Designing a minibinder against a HypC/HybG/HupF family chaperone

The target is a hydrogenase formation chaperone of the HypC/HybG/HupF family, from the Patescibacteria group. Its binding site combines strand surface, neighboring loops and a helical stretch near the C-terminus.

Target sequence: MCLATPSKVVKIENDWAVVESLPTGKAGNNHQHRVNLALLKDVKIGDYLLIHDQLAINKVAENEAKQILKLIEDHRKH

Starting binder, 84 residues: SHSSEKKFIAFVIKFIYIIIYKAVRNKGISKEEKKLIKRTIREQVEMLSGADDDVKKFLKKIVELVDDDDFEEALKEVKKFLAQ

Modelled complex:
Amino acid sequence: MCLATPSKVVKIENDWAVVESLPTGKAGNNHQHRVNLALLKDVKIGDYLLIHDQLAINKVAENEAKQILKLIEDHRKH
Amino acid sequence: SHSSEKKFIAFVIKFIYIIIYKAVRNKGISKEEKKLIKRTIREQVEMLSGADDDVKKFLKKIVELVDDDDFEEALKEVKKFLAQ
């Protein structure tokens, strides 16, 4: 994916989190996977993160995550 | 739209800045974590093939610095680019 995907933290395991991807408004399954938290501090269950592949980049508010999803959708209008 | 494309490019560059900034500030990053960070930056840069020549030149410099573990110099370059 070209842009970091917003995801919600569902479990924390030391330096890793299990996150669940947010729905994009199209039909699709929520996917869980592990991401590395090396760049973040004080991550808690329920937090929203921007991730790329296996790396968590930044914590965001839920409303900001929705705005980012809209940006991604608008860009994919090719 | 053209506005959407500009916003996307700006977001990706800001995203690269955040990665580099946090990498410089985190003293506990392992060798394997650093490899993941470098790969992430490279993949973000590769998504911007449609950017202007000035942006592409900047991004090429960032990738070169990051590949050489010069994260502090990469941070200086990103800050300089964003201050324009």

The binder's first helix faces a largely hydrophobic patch that includes target Leu3, Leu50, Ile57, Ile68 and Leu71. Its second helix meets a more mixed surface around target Asn36, Leu39, His52, Asp53 and Leu55. Every structure and every effect on binding described here is computed, not measured. Each variant is compared with the reference, meaning the best design up to that point.

1. With glycine in place of binder Asn26, predicted binding is essentially unchanged. Asn26 sits in a loop and hydrogen-bonds to the backbone of target Ala38, whereas glycine makes no lasting contact. That bond seems to be worth little, perhaps because water can readily replace it. The starting design remains the reference.

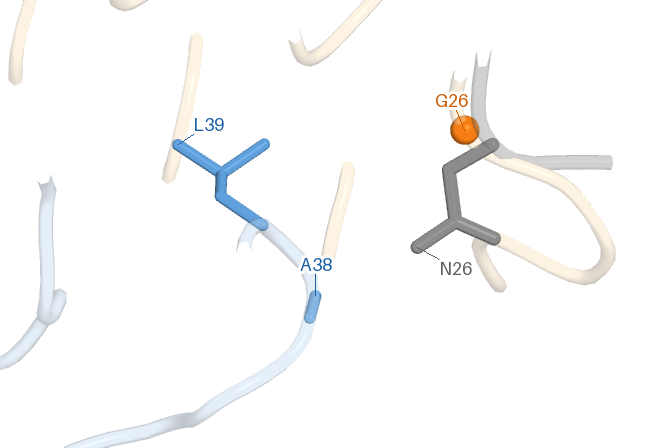
Glycine in place of binder Asn26 near target Ala38 and Leu39, with the old side chain gray, the new residue orange and target residues blue. The close-ups each come from a single predicted structure, whose polar contacts are dashed; the text follows the consensus of the predictions, so the two can differ.

2. Tyrosine in place of binder Phe8, together with phenylalanine in place of Met47, leaves the predicted stability of the complex about the same. On the first helix, Tyr8 keeps the old ring's contacts with target Leu3 and His75 but loses Cys2. On the second, Phe47 rests against target Met1 instead of Cys2. Both mutations preserve a large, mostly nonpolar side chain, which may be why the pair is tolerated. Neither is kept.

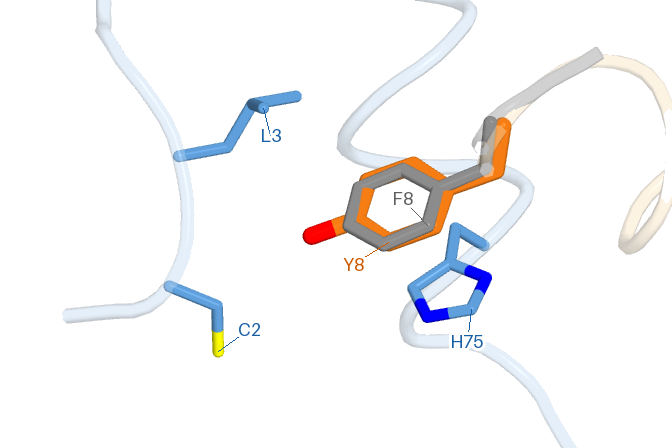
Tyrosine in place of binder Phe8, with target Cys2, Leu3 and His75.

3. A variant with threonine in place of binder Asn26 and methionine in place of Leu36 is predicted to bind more tightly. Thr26 gives up the backbone hydrogen bond and only grazes target Ala38 and Leu39. Leu36, on the second helix, lies against target Asn36, Gln54 and Leu55, while Met36 in this model touches just Asn36. Flexible methionine may suit this partly polar surface better than branched leucine, but the contacts do not explain the gain, and neither mutation can be credited alone. Both enter the reference.

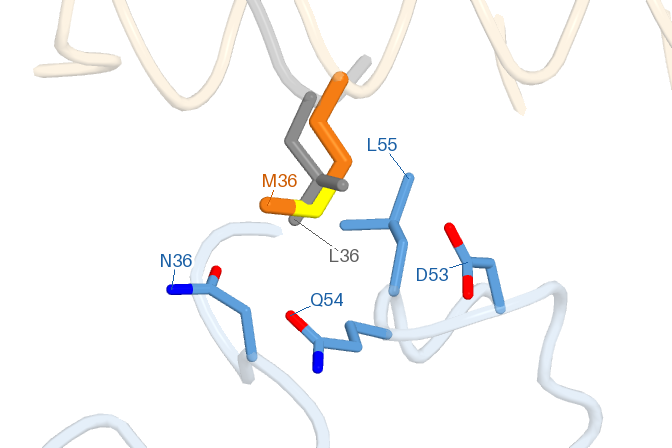
Methionine in place of binder Leu36, with target Asn36, Asp53, Gln54 and Leu55.

4. Leucine in place of binder Phe15 is predicted to stabilize the complex greatly. The phenylalanine, on the first helix, touches target Ala4, Leu50 and Ile57, and leucine retains only Leu50. Meanwhile binder Phe11 gains contact with Leu50, while binder Glu43 and Met47 lose their packing against target His52 and Met1, respectively. A plausible reading is that the ring is too bulky here, and a smaller side chain lets the helix settle against the strands. Leu15 is carried forward.

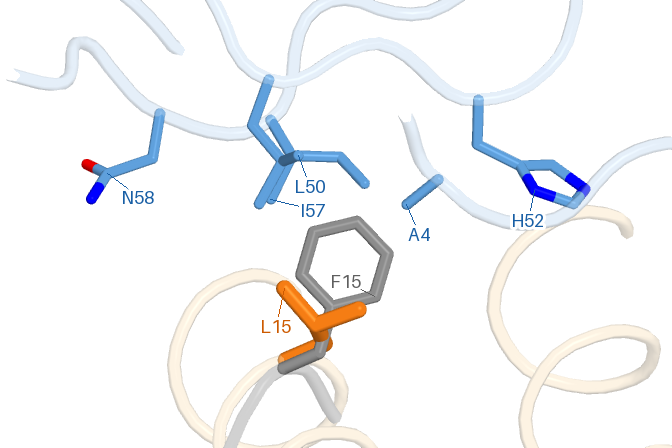
Leucine in place of binder Phe15, with target Ala4, Leu50, His52, Ile57 and Asn58.

5. With methionine in place of binder Phe8 and alanine in place of Ile19, the binder is predicted to bind far more weakly. In the reference, Phe8 lies against target Leu3, Leu71 and His75, and Ile19 against Ile57. The variant cannot be placed reliably on the target, so its contacts are unknown. Thinning the hydrophobic face of the first helix at separate points could be responsible, but the two effects cannot be disentangled. The reference stands.

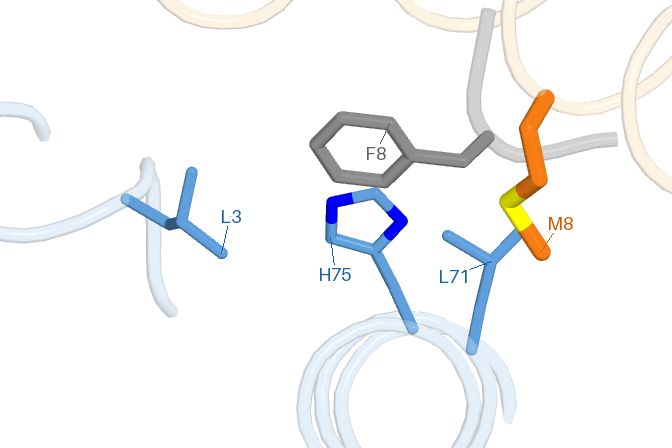
Methionine in place of binder Phe8, with the variant laid onto the earlier design's pose beside target Leu3, Leu71 and His75.

6. Phenylalanine in place of binder Ile18 is predicted to destabilize the complex severely. From the first helix, the isoleucine reaches target Ile57 and Asn58, while the ring keeps only Asn58. It probably cannot fit where the compact, branched side chain does, sacrificing a hydrophobic partner and leaving a polar one. Ile18 stays.

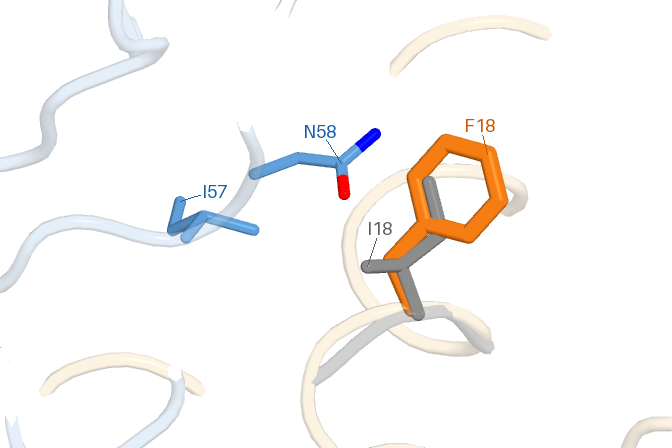
Phenylalanine in place of binder Ile18, with target Ile57 and Asn58.

7. Arginine in place of binder Phe8, combined with leucine in place of Phe11, gives much weaker predicted binding. Arg8 still touches target Leu3 and His75 but loses Leu71. Phe11 nestles among target Leu50, Ile68 and Leu71, whereas Leu11 merely brushes Leu71. Binder Leu15 also loses target Leu50, and new contacts from binder Met47 to target Met1 and Cys2 do not compensate. Emptying this hydrophobic pocket is a likely cause, although a charge beside it may also hurt. Both mutations are dropped.

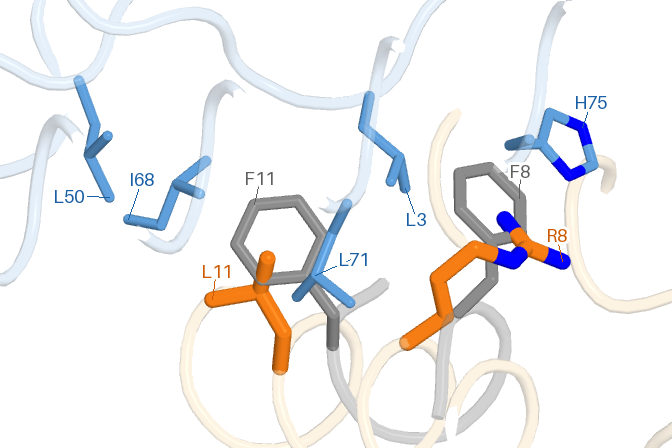
Arginine in place of binder Phe8 and leucine in place of Phe11, with target Leu3, Leu50, Ile68, Leu71 and His75.

8. Threonine in place of binder Ser1 and aspartate in place of Glu43 make no appreciable difference to predicted binding. Ser1 hardly reaches target His78, while Thr1 forms a backbone hydrogen bond with it. On the second helix, Asp43 preserves the hydrogen bond to target His52 and leans against that residue, shedding the glutamate's contact with Met1 and its proximity to the like-charged Asp53. Binder Met47 also picks up target Cys2. Either acid apparently can serve His52, and the reference is unchanged.

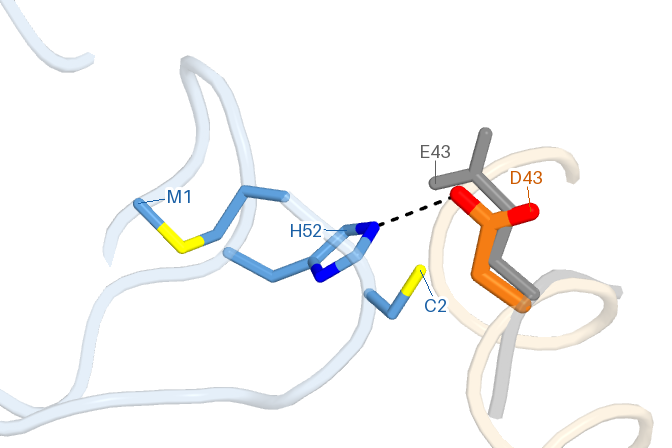
Aspartate in place of binder Glu43, with target Met1, Cys2 and His52.

9. Threonine in place of binder Leu15 is predicted to stabilize the complex. The side chain's contact moves from target Leu50 to Ile57. Phenylalanine, leucine and threonine thus form a series in which each reduction in size helps, suggesting that room matters more here than hydrophobic area. Threonine's methyl group can still offer Ile57 a small nonpolar surface. Thr15 joins the reference.

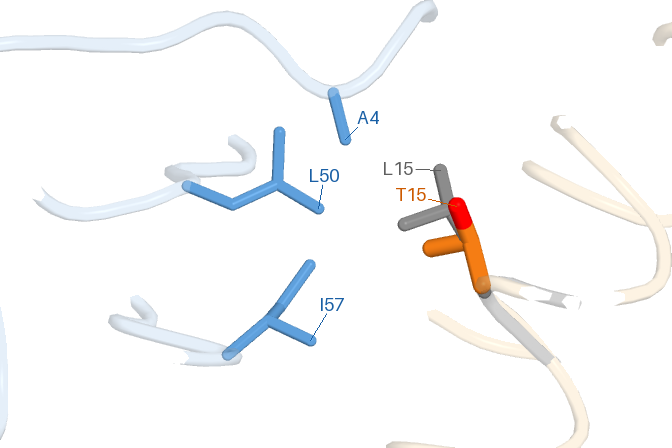
Threonine in place of binder Leu15, with target Ala4, Leu50 and Ile57.

10. A variant carrying leucine in place of binder Phe8 and tyrosine in place of Ile37 is predicted to bind more weakly. Leu8 keeps target Leu3 and His75 but not Leu71. Tyr37, on the second helix, meets target Leu39 and Leu55 just as isoleucine does. Elsewhere, binder Met36 loses target Leu55, while binder Ser1 gains contact with target His78, and binder Lys22 and Glu33 hydrogen-bond to target Asn58 and Asn36, respectively. The contacts offer no clear cause, but they show that added hydrogen bonds need not mean a better design. Neither mutation is kept.

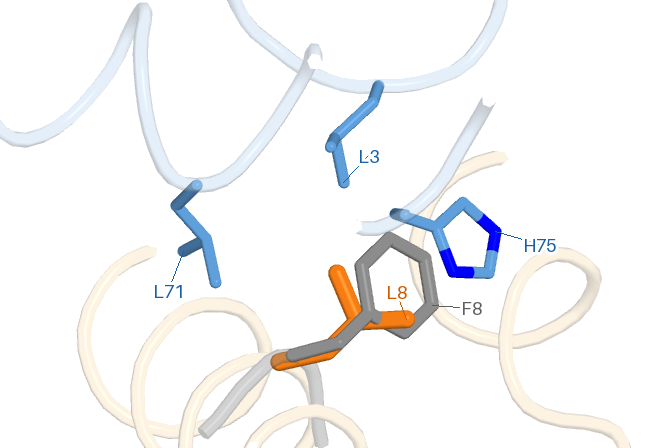
Leucine in place of binder Phe8, with target Leu3, Leu71 and His75.

11. Alanine in place of binder Phe8, along with valine in place of Glu33, yields tighter predicted binding. Ala8 touches only target His75, giving up Leu3 and Leu71, while Val33 on the second helix keeps the glutamate's contact with target Ala38. Binder Phe11 gains target Ala4 and binder Met36 gains target Trp16, though binder Met36 and Ile37 both lose target Leu55. Valine may be a better nonpolar partner for Ala38, or removing the ring may let Phe11 settle further. Whichever matters, a large side chain at position 8 is dispensable in this combination. Both mutations are carried forward.

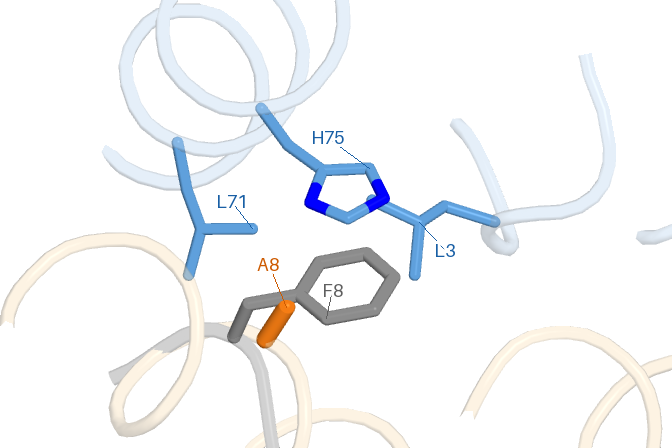
Alanine in place of binder Phe8, with target Leu3, Leu71 and His75.

12. With glutamate in place of binder Met47, the complex is predicted to be about as stable as before. Glutamate retains the methionine's contacts with target Cys2 and Leu3, adding hydrogen bonds to the Cys2 backbone and to His75. Binder Met36, Glu43 and Gln44 also gain packing against target Leu55, His52 and Leu3, respectively. The cost of stripping water from a carboxylate may cancel these gains. Met47 remains.

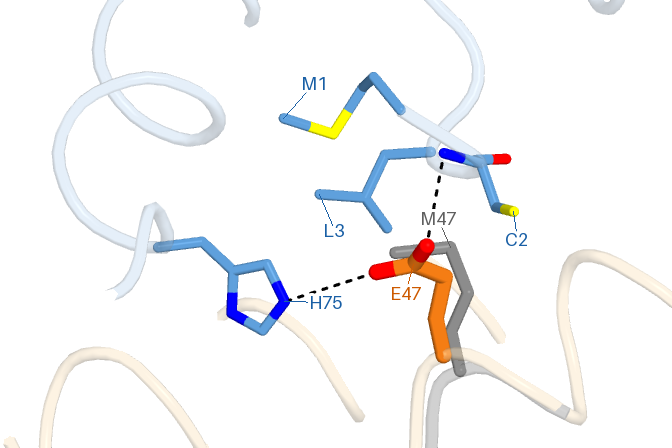
Glutamate in place of binder Met47, with target Met1, Cys2, Leu3 and His75.

13. Asparagine in place of binder Lys22 is roughly neutral for predicted binding. The long lysine side chain, on the first helix, lies along target Leu39, Ile57 and Asn58. Asparagine keeps Leu39 and exchanges the rest for a hydrogen bond to the Ile57 backbone. This looks like an even trade and suggests that the positive charge is not essential. The reference keeps Lys22.

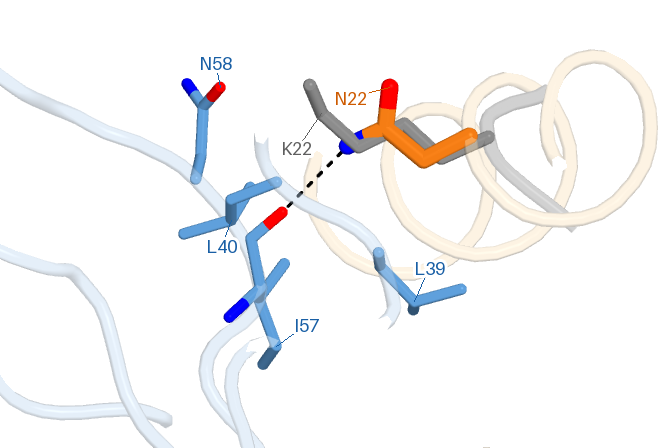
Asparagine in place of binder Lys22, with target Leu39, Leu40, Ile57 and Asn58.

14. Serine in place of binder Ala8, paired with tryptophan in place of Gln44, is predicted to destabilize the complex greatly. Ser8 stays against target His75 and adds a hydrogen bond to it. Gln44, on the second helix, hydrogen-bonds to target His52 and the Cys2 backbone. Tryptophan keeps the His52 bond and presses against Ala4, His52 and Ile57, but loses the bond to Cys2. Binder Ile18, Met36 and Thr40 lose target Ile57, Trp16 and Leu55, respectively, while binder Met36 picks up Leu55 and binder Glu43 nears the like-charged target Asp53. These widespread shifts suggest that the indole acts as a wedge, although serine's share is unknown. Both are discarded.

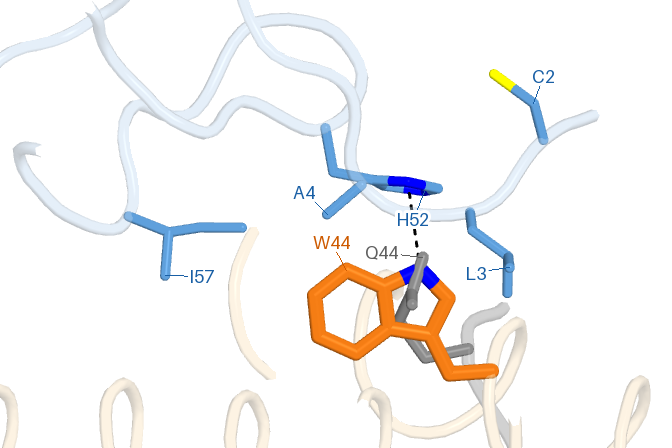
Tryptophan in place of binder Gln44, with target Cys2, Leu3, Ala4, His52 and Ile57.

15. With phenylalanine in place of binder Thr15 and arginine in place of Glu43, predicted binding is far weaker. Phe15 adds target Ala4 to the threonine's contact with Ile57. Arg43 swaps the hydrogen bond to target His52 for a salt bridge with Asp53, and binder Thr40 loses target Leu55. The result agrees with the earlier evidence against bulk at position 15. The arginine's own effect is not isolated, but its salt bridge does not rescue the pair. The reference stands.

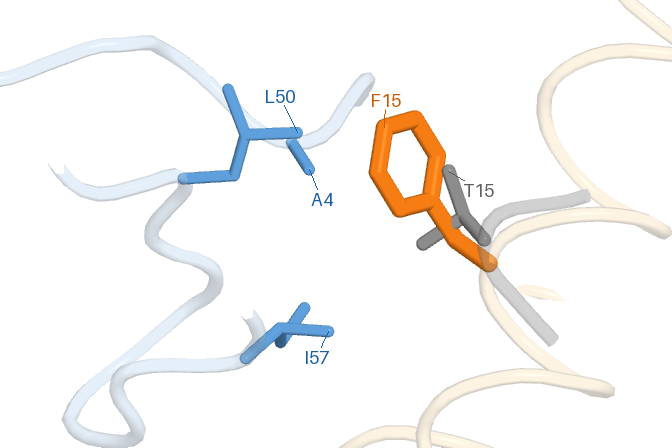
Phenylalanine in place of binder Thr15, with target Ala4, Leu50 and Ile57.

16. Leucine in place of binder Ala23, together with lysine in place of Met36, is predicted to destabilize the complex sharply. Position 23, on the first helix, only skims target Leu39 with either side chain. Met36 lies against target Trp16, Asn36 and Gln54, while lysine leaves these to touch Leu55 and hydrogen-bond to the Asp53 backbone. Binder Glu43 also ends up near that negatively charged residue. Losing methionine's packing may explain the drop, though leucine could also disturb the binder's own fold. Neither mutation is kept.

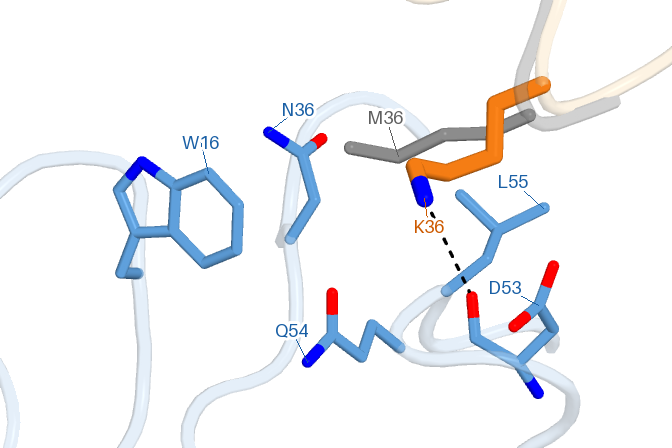
Lysine in place of binder Met36, with target Trp16, Asn36, Asp53, Gln54 and Leu55.

The best design overall is variant 11, which differs from the start by Ala8, Thr15, Thr26, Val33 and Met36. It is predicted to bind far more tightly than the starting binder, and its interface is modelled with confidence.

Final sequence: SHSSEKKAIAFVIKTIYIIIYKAVRTKGISKEVKKMIKRTIREQVEMLSGADDDVKKFLKKIVELVDDDDFEEALKEVKKFLAQ

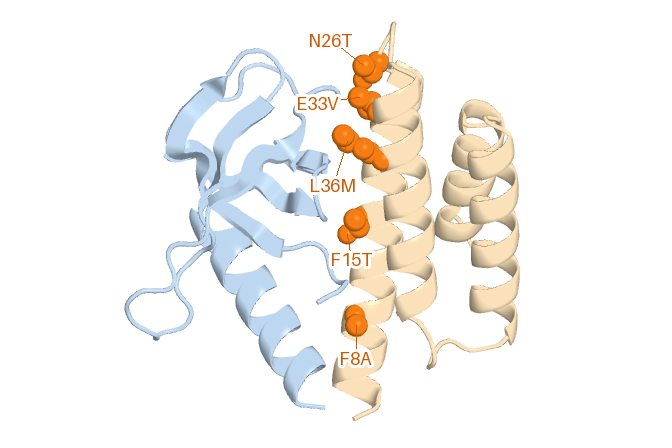
The whole final complex, with the target pale blue, the binder pale orange and the side chains that differ from the start as orange spheres.

On the binder's first helix, the predictions favor an aromatic anchor with modestly sized neighbors. Phe11 sits among target Leu3, Ala4, Leu50, Ile68 and Leu71, while Thr15, Ile18 and Ile19 cover target Ile57. The clearest lessons, drawn from single mutations, are to keep position 15 small and to prefer isoleucine over phenylalanine at 18. Alanine can suffice at position 8, although that position never changes alone.

On the second helix, the predictions favor nonpolar Val33, Met36 and Ile37 facing target Ala38, Trp16 and Leu39, respectively. Nearer target His52, Thr40 supplies close packing, and an acid at 43 and glutamine at 44 supply hydrogen bonds, with Gln44 also reaching the target's Cys2 backbone. Binder positions 22, 26 and 47 appear more forgiving.

Avoid phenylalanine at binder positions 15 and 18. On the weaker evidence of paired mutations, be wary of shrinking Phe11 or Ile19, and of tryptophan at 44, lysine at 36, arginine at 43 or tyrosine at 37. Throughout, the predictions appear to favor a good steric fit over extra hydrogen bonds or salt bridges.